# Designing a Binder for a Long, Leucine-Lined Helix

A long helix is an awkward thing to grip. The plasmid mobilization protein from Streptococcus, perhaps only one domain of which is used here, offers rows of leucines with glutamines, lysines, glutamates and asparagines running beside them. A binder must cover the greasy rows without burying polar groups that are left unsatisfied. The binder here is a 77-residue miniprotein whose long first helix lies along the target, with a second helix folding back beside it.

Both the structures and the effects described here are computed from models of the binding interface, not measured at the bench.

Target sequence: MTQGKHKSLNVRITDEEKKELEKRAKASKMKLSEYVRNVLLSEEDVENTQHESDTNVLLVLQSELKEKNEQIANLQELLKNQQILTLDLSRENKEKTLLLEHKKWWQFWK

Starting binder: SAREEIRALLKQSEQNSEQTDKLIPENAILLKKIAKQAKDDEKAKKILKIHAEGLQPFVEDNPDLQQLIRTIMQLLQ

In silico complex, binder last:
Amino acid sequence: MTQGKHKSLNVRITDEEKKELEKRAKASKMKLSEYVRNVLLSEEDVENTQHESDTNVLLVLQSELKEKNEQIANLQELLKNQQILTLDLSRENKEKTLLLEHKKWWQFWK
Amino acid sequence: SAREEIRALLKQSEQNSEQTDKLIPENAILLKKIAKQAKDDEKAKKILKIHAEGLQPFVEDNPDLQQLIRTIMQLLQ
Repeated sequence: MTQGKHKSLNVRITDEEKKELEKRAKASKMKLSEYVRNVLLSEEDVENTQHESDTNVLLVLQSELKEKNEQIANLQELLKNQQILTLDLSRENKEKTLLLEHKKWWQFWK
Repeated sequence: SAREEIRALLKQSEQNSEQTDKLIPENAILLKKIAKQAKDDEKAKKILKIHAEGLQPFVEDNPDLQQLIRTIMQLLQ
């Protein structure tokens, strides 16, 4: 429930999608923000025109969520793989430090 | 109804954004840790390059990450 405070919702859309939404908002005699809010927050089904608009918004949101889920999976996999590689790197650096201490007299020999 | 599905998808989108907001800083922290080791370690430079390349798709929406990756690419030259 909106408490009178203003918060923004940011969704990436194409220029073509924005023009289509502006066209539909104008046809409904609403500002773009009012139209989007009305479509997204209405709990009642309305006429066929509203149903077609809801269907288009649903398709866009489903596509955006699919992309986001793939991005999240890729970030999780990247983090996991890089954590493993970093642990291997830390072990190698520890070994290099021990070898350098053993090789201090080696520097005098060379 | 379609509206109920849209509302559910918007809620999931918020949850996904929160998850991404956690994962990107975690990746950035690890990237910085690897970068400290890369000054003296060629294997660390390879690991750093792989990580930075893997994060490229996510820089458009994250200016702090974009700047970090630029700094790292300068280090790798």

The starting design is the first reference. Each variant is compared with the best design so far, which is replaced only when a variant is predicted to beat it.

## The first helix, from Leu58 to Leu79

How does the N27S variant bind the target compared with the reference? It is predicted to bind more weakly. In the reference, the binder's Asn27 rests against the target's Leu79. With serine, the model no longer places the residue reliably. Serine is smaller, so it probably covers less of that leucine. The reference stays.

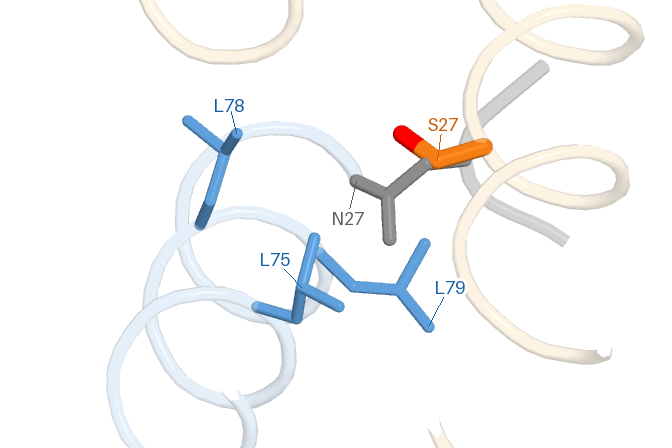
N27S in the binder, with the old side chain in gray, the new one in orange, and the target's Leu75, Leu78 and Leu79 in blue. Dashes in these pictures mark polar contacts in a single prediction; the description keeps to bonds found in a majority of the models.

If the Q12E variant were made, would it lose grip on the target? No, its predicted grip stays about the same. Binder residue 12 keeps touching the target's Leu65, and Glu12 adds a hydrogen bond to Asn69. Elsewhere, Ser17 gains a bond to Lys68 while Lys43 loses its packing against Glu92. These small changes may offset one another. The reference is kept.

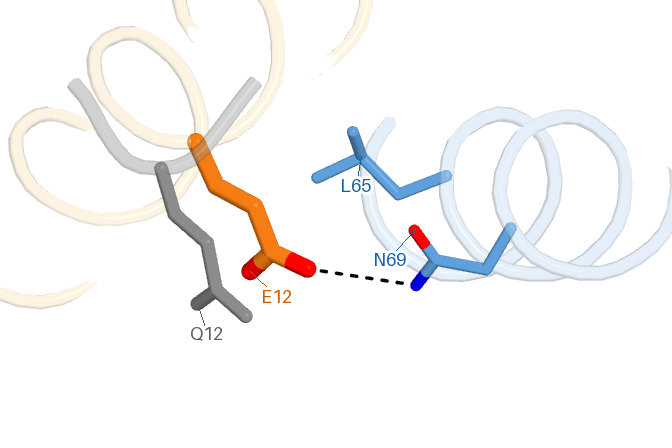
Q12E in the binder, beside the target's Leu65 and Asn69.

Is binding lost with E5D and I50N together? Yes, predicted binding declines. Glu5 lies against the target's Leu58 in the reference, while Ile50 only grazes Gln82. Neither replacement is placed reliably. The contacts do not show which mutation matters more, or why. The reference stands.

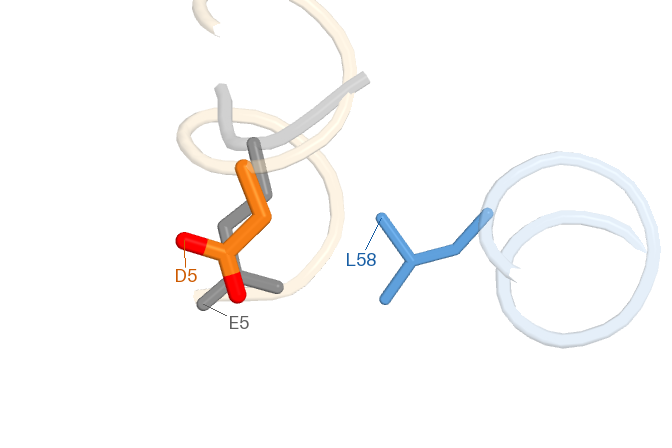
E5D in the binder, beside the target's Leu58.

## The polar patch from Gln82 to Leu89

True or false: Q19I with I34N makes the binder a weaker binder of the target? False; it is predicted to become a much stronger one. Ile19 still covers the target's Ile72, as Gln19 did. Ile34 had only brushed Gln82 and Thr86, whereas Asn34 hydrogen-bonds to Thr86 and to the backbone of Gln82, and nestles against Leu85, Thr86 and Leu89. The binder also shifts, and Asn27 now bonds to the backbone of Leu75. An amide plausibly suits this mixed patch, but the two mutations share the credit. This variant becomes the reference.

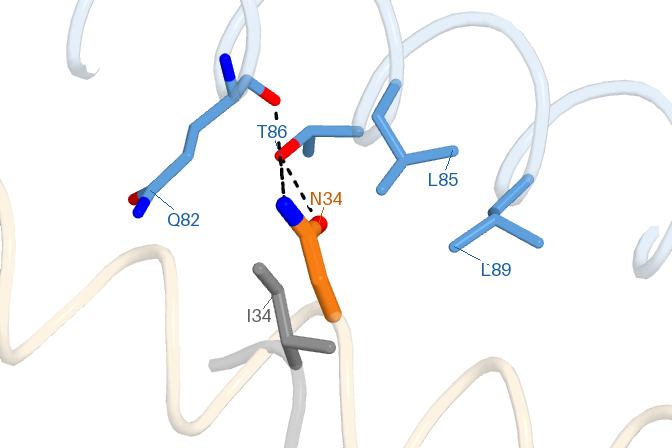
I34N in the binder, beside the target's Gln82, Leu85, Thr86 and Leu89.

How does a variant with E26L and N34P compare with the new reference? It is predicted to bind far more weakly. Glu26 had only slight contact with the target's Leu79, but Asn34 held the bonds just described. Proline's side chain cannot form them, and proline tends to disrupt a helix, which may explain much of the loss. Still, the mutations were made together. The reference holds.

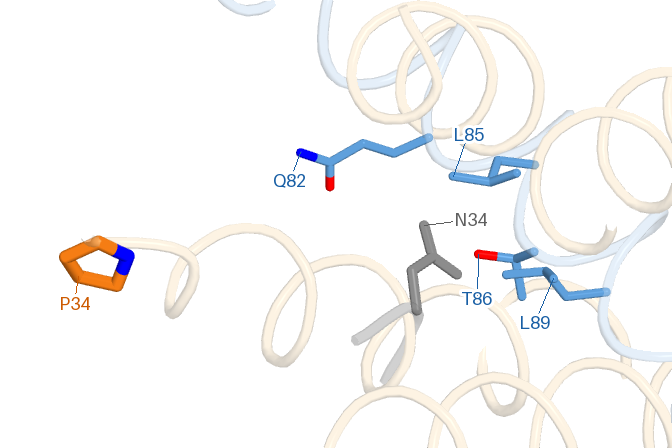
N34P in the binder, beside the target's Gln82, Leu85, Thr86 and Leu89.

## The second helix and the aromatic end

If the L68S variant were made, would it lose grip? Yes, its grip is predicted to loosen. Leu68, on the binder's second helix, sits against the target's Leu99 and Phe108. Ser68 meets Trp105 instead, and nearby Leu65 loses Phe108. A small polar side chain probably offers too little greasy surface here. The reference is unchanged.

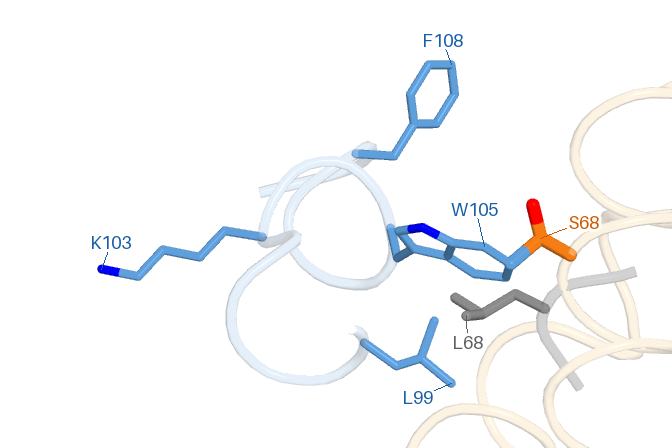
L68S in the binder, beside the target's Leu99, Lys103, Trp105 and Phe108.

## Around Ile72

Is binding lost with T20I? No, a gain is predicted. Thr20 touches the target's Ile72 and Leu75; Ile20 keeps Ile72 and reaches Lys68 and Gln71. Nearby, binder Ser13 picks up hydrogen bonds to Lys68 through both its side chain and its backbone. The larger, greasier side chain likely fills this spot better. As the only mutation, T20I earns the credit, and its variant becomes the reference.

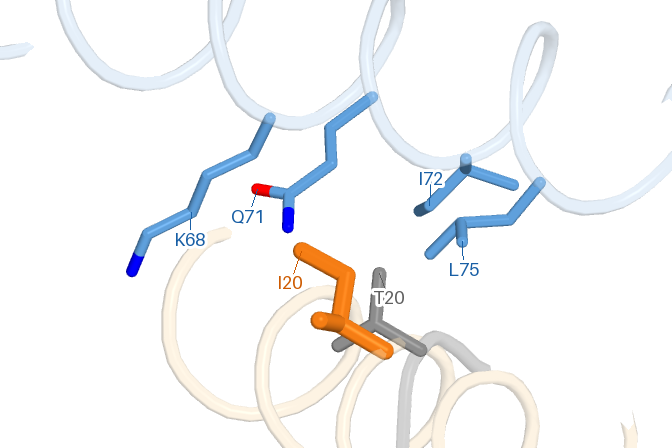
T20I in the binder, beside the target's Lys68, Gln71, Ile72 and Leu75.

True or false: L10F, L23N, K33R and N34Y together weaken the binder? True, and by a large margin in the prediction. In the reference, Leu10 covers the target's Leu61, Leu23 sits among Ile72, Leu75 and Gln76, Lys33 lies on Thr86, and Asn34 makes its polar contacts. None of the replacements is placed reliably. Putting a polar asparagine among greasy neighbors at position 23 could hurt, but the four effects cannot be separated. The reference stays.

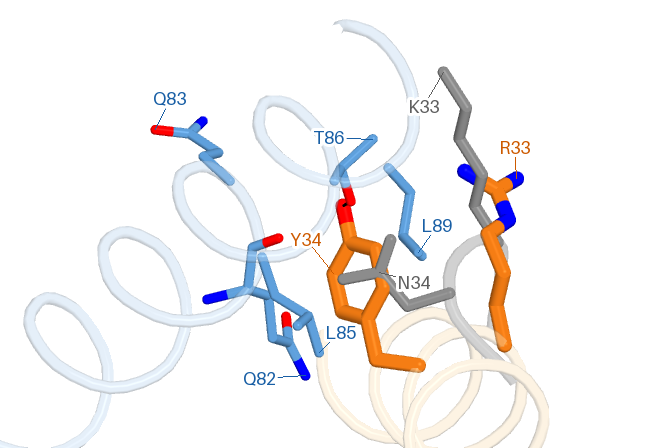
N34Y and K33R in the binder, beside the target's Gln82, Gln83, Leu85, Thr86 and Leu89.

How does a variant with I6L, L10I, I20L and N34Q compare with the reference? It is predicted to bind much more weakly, though every swap looks mild. Ile6 covers the target's Val57 and Leu58, Leu10 covers Leu61, Ile20 covers Ile72, and Asn34 bonds around Gln82 and Thr86. The model finds no dependable position for the new side chains, so the contacts cannot say which swap is costly. The reference remains.

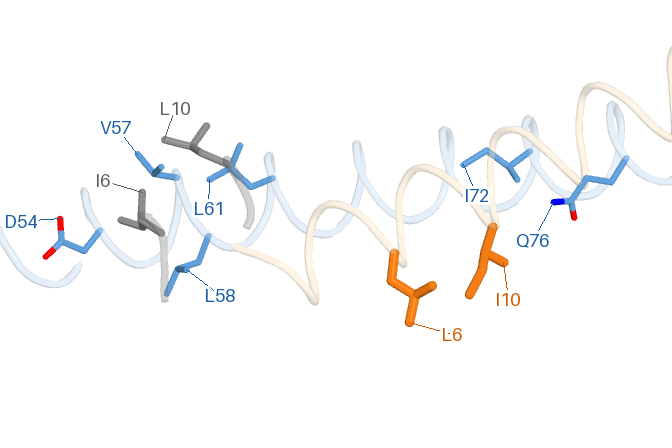
I6L and L10I in the binder, beside the target's Asp54, Val57, Leu58, Leu61, Ile72 and Gln76.

## Lys96 and its neighbors

If A44M and L68I were introduced, would the binder lose grip? No, its predicted grip is about the same. Ala44 touches only the target's Lys96, while Met44 also reaches Asn93 and Leu100. Ile68 stays on Trp105, as Leu68 does in this reference. Elsewhere, Ile47 loses Leu100 and Leu75 loses Glu95, which may cancel the gain. The reference is not replaced.

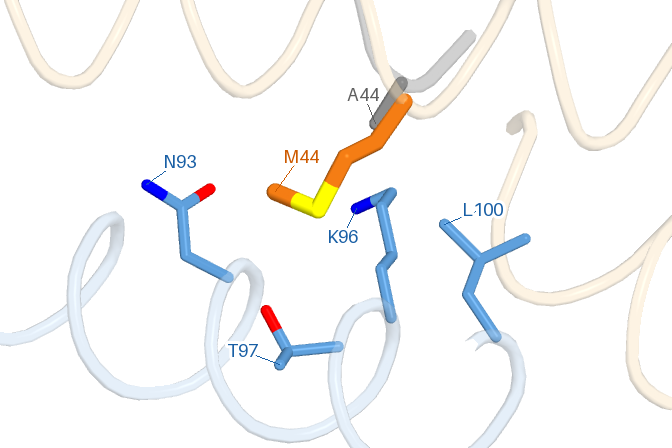
A44M in the binder, beside the target's Asn93, Lys96, Thr97 and Leu100.

Is binding lost with N16K, Q37M, D41N and G54Q? No, it is predicted to improve. Lys16 keeps the hydrogen bond to the target's Asn69 and the contacts with Lys68 and Ile72, and adds Leu65. Met37 gives up a bond to Ser90 but covers Thr86, Leu89 and Ser90, while its backbone bonds to Asn93. Asp41 had a salt bridge with Lys96 but sat near the like-charged Glu92; Asn41 hydrogen-bonds to both. Residue 54 has little contact either way. Easing that repulsion may help, though the four mutations share the credit. This variant becomes the reference.

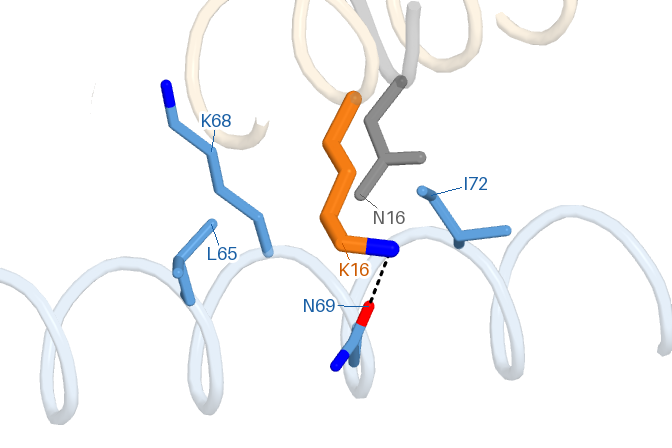
N16K in the binder, beside the target's Leu65, Lys68, Asn69 and Ile72.

## Back along the first helix

True or false: I6P with N27S makes a weaker binder? True, according to the prediction. Ile6 covers the target's Val57 and Leu58, but Pro6 only grazes Leu61. Asn27 bonds to the backbone of Leu75 and Leu79; Ser27 gives those up and bonds to Gln82 instead, through its side chain and backbone. Lost greasy cover at position 6 may contribute, but the pair cannot be split. The reference stays.

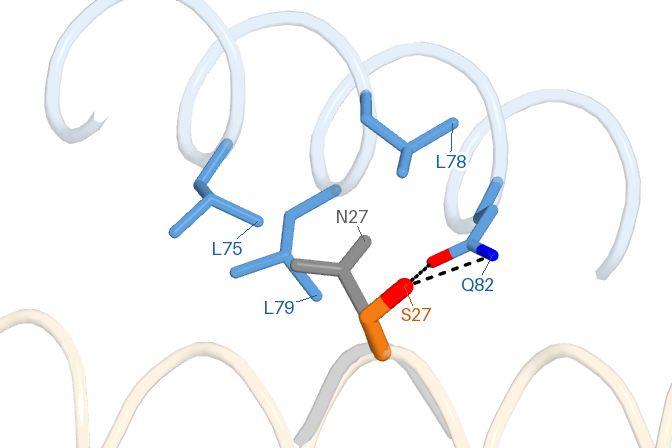
N27S in the binder, beside the target's Leu75, Leu78, Leu79 and Gln82.

How does a variant with L9G, E18N, L30A and L55F compare? It is predicted to bind far more weakly, in a different pose. Leu9 covers the target's Leu61 and Leu65, but Gly9 only skims Leu100. Ala30 keeps Leu79 yet loses Gln82 and Gln83. Phe55 leaves Trp106 for Asp54 and Leu58, and residue 18 touches nothing before or after. Trimming two leucines probably removes valuable greasy surface, though no single mutation can be blamed. The reference is retained.

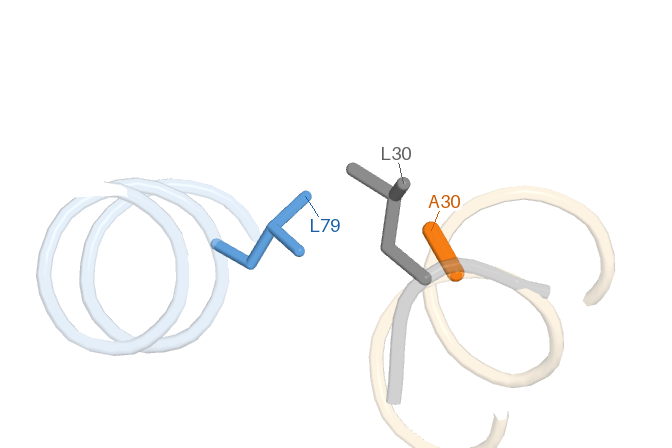
L30A in the binder, beside the target's Leu79.

## From Leu79 to the tryptophans

If L30I and H51Q were made, would the binder lose grip? No, its predicted grip holds steady. Ile30 touches the same target residues as Leu30: Leu79, Gln82 and Gln83. His51 lies on Trp106, and Gln51 moves to Trp105. Similar greasy bulk at position 30 may be enough. The reference stays.

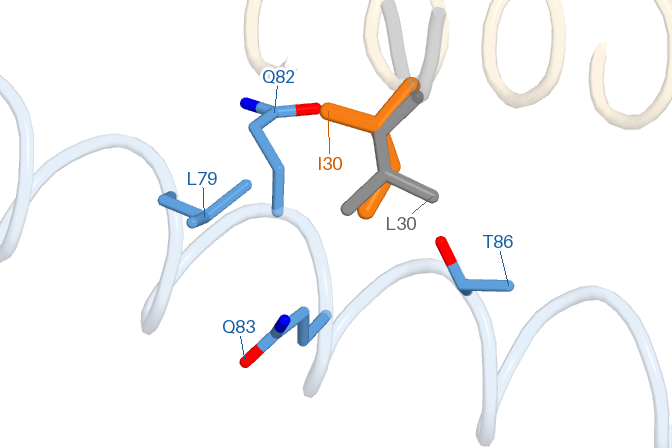
L30I in the binder, beside the target's Leu79, Gln82, Gln83 and Thr86.

Is binding lost with E5S and H51Q? No, it is predicted to be preserved. Ser5 has only a trace of Glu5's contact with the target's Leu58, and Gln51 trades Trp106 for a faint touch on Leu100. Asn41 rearranges, bonding to the backbone of Leu89 and Asn93 rather than to Glu92, which may compensate. The reference remains.

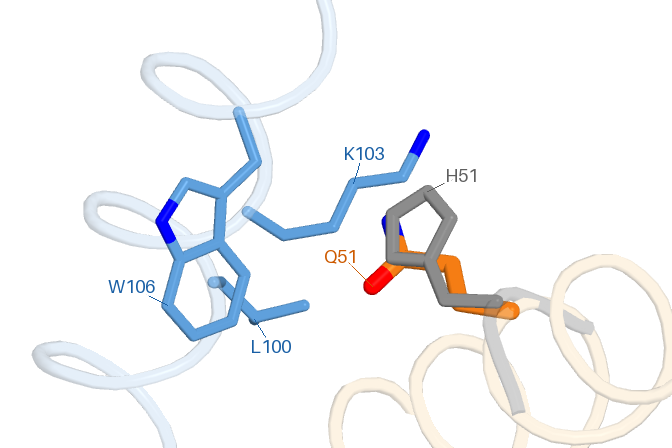
H51Q in the binder, beside the target's Leu100, Lys103 and Trp106.

True or false: I29A with H51Q weakens the binder? False; its predicted binding barely shifts. Residue 29 has no steady contact with the target as either isoleucine or alanine. Gln51 again leaves Trp106 and just reaches Leu100, so that aromatic contact seems to contribute little. The reference is kept.

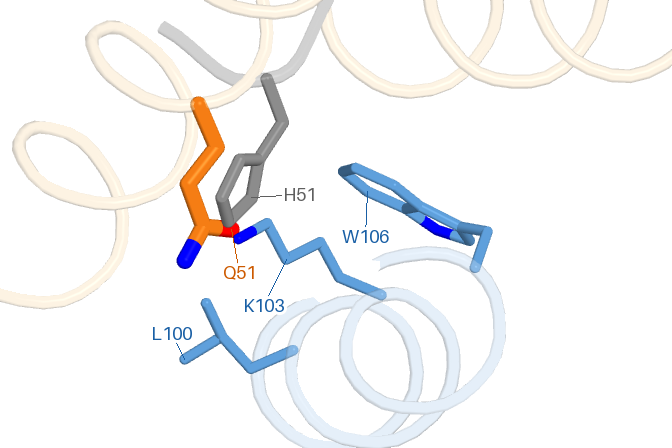
H51Q in the binder, beside the target's Leu100, Lys103 and Trp106.

How does a variant with A44S and L65M compare with the reference? It is predicted to bind about equally well. Ser44 stays against the target's Lys96, as Ala44 does. On the second helix, Leu65 covers Trp109 and Met65 covers Trp106, so one greasy side chain probably stands in for another. The reference is unchanged.

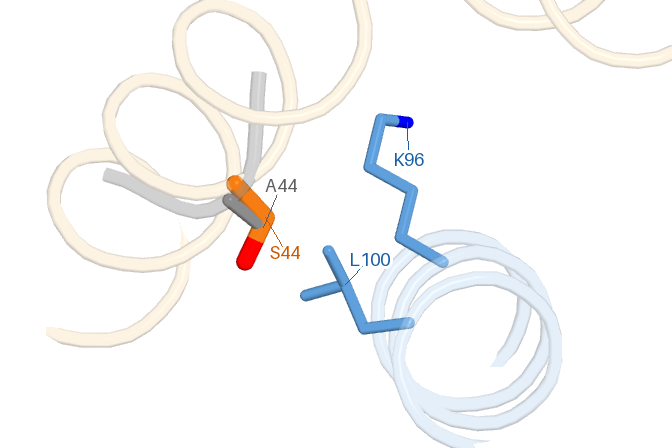
A44S in the binder, beside the target's Lys96 and Leu100.

The best design overall is therefore the variant that brought in N16K, Q37M, D41N and G54Q, on top of Q19I, I34N and T20I. It is predicted to bind far better than the starting design.

Final binder: SAREEIRALLKQSEQKSEIIDKLIPENAILLKKNAKMAKDNEKAKKILKIHAEQLQPFVEDNPDLQQLIRTIMQLLQ

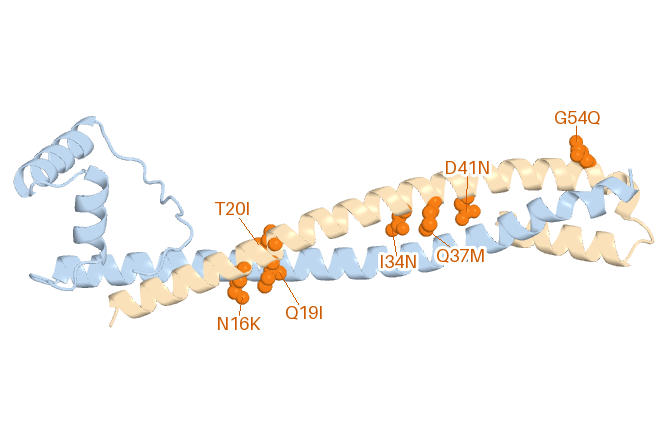
The whole final complex, with the target in pale blue, the binder in pale orange, and the side chains that differ from the start as orange spheres.

## What this target wants from a binder

The predictions favor a first helix that lays a greasy stripe along the target's leucines. Binder positions 6, 9, 10, 20, 23 and 30 carry it, covering Val57 through Gln83. The clearest evidence is at position 20, where isoleucine alone beats threonine. Position 30 appears to accept leucine or isoleucine, while cutting it to alanine appears only in a losing group.

Beside that stripe, the predictions favor side chains that can answer polar groups. Asparagine at 27 is supported by a single mutation: serine there is worse. Asparagine at 34 is the best choice seen, since proline, tyrosine and glutamine all appear in much weaker variants, though always with other changes. Lysine at 16, methionine at 37 and asparagine at 41 arrived together, so their separate worth is unknown; at 41, a neutral side chain that can bond to both Glu92 and Lys96 makes chemical sense.

On the second helix, position 68 wants greasy bulk: serine weakens the predicted grip, while isoleucine appears tolerated. Positions 5, 44, 51 and 65 look more forgiving, at least for some swaps. What to avoid, then, is a small polar residue at 68, proline within the first helix, and several changes at once to the greasy stripe and Asn34.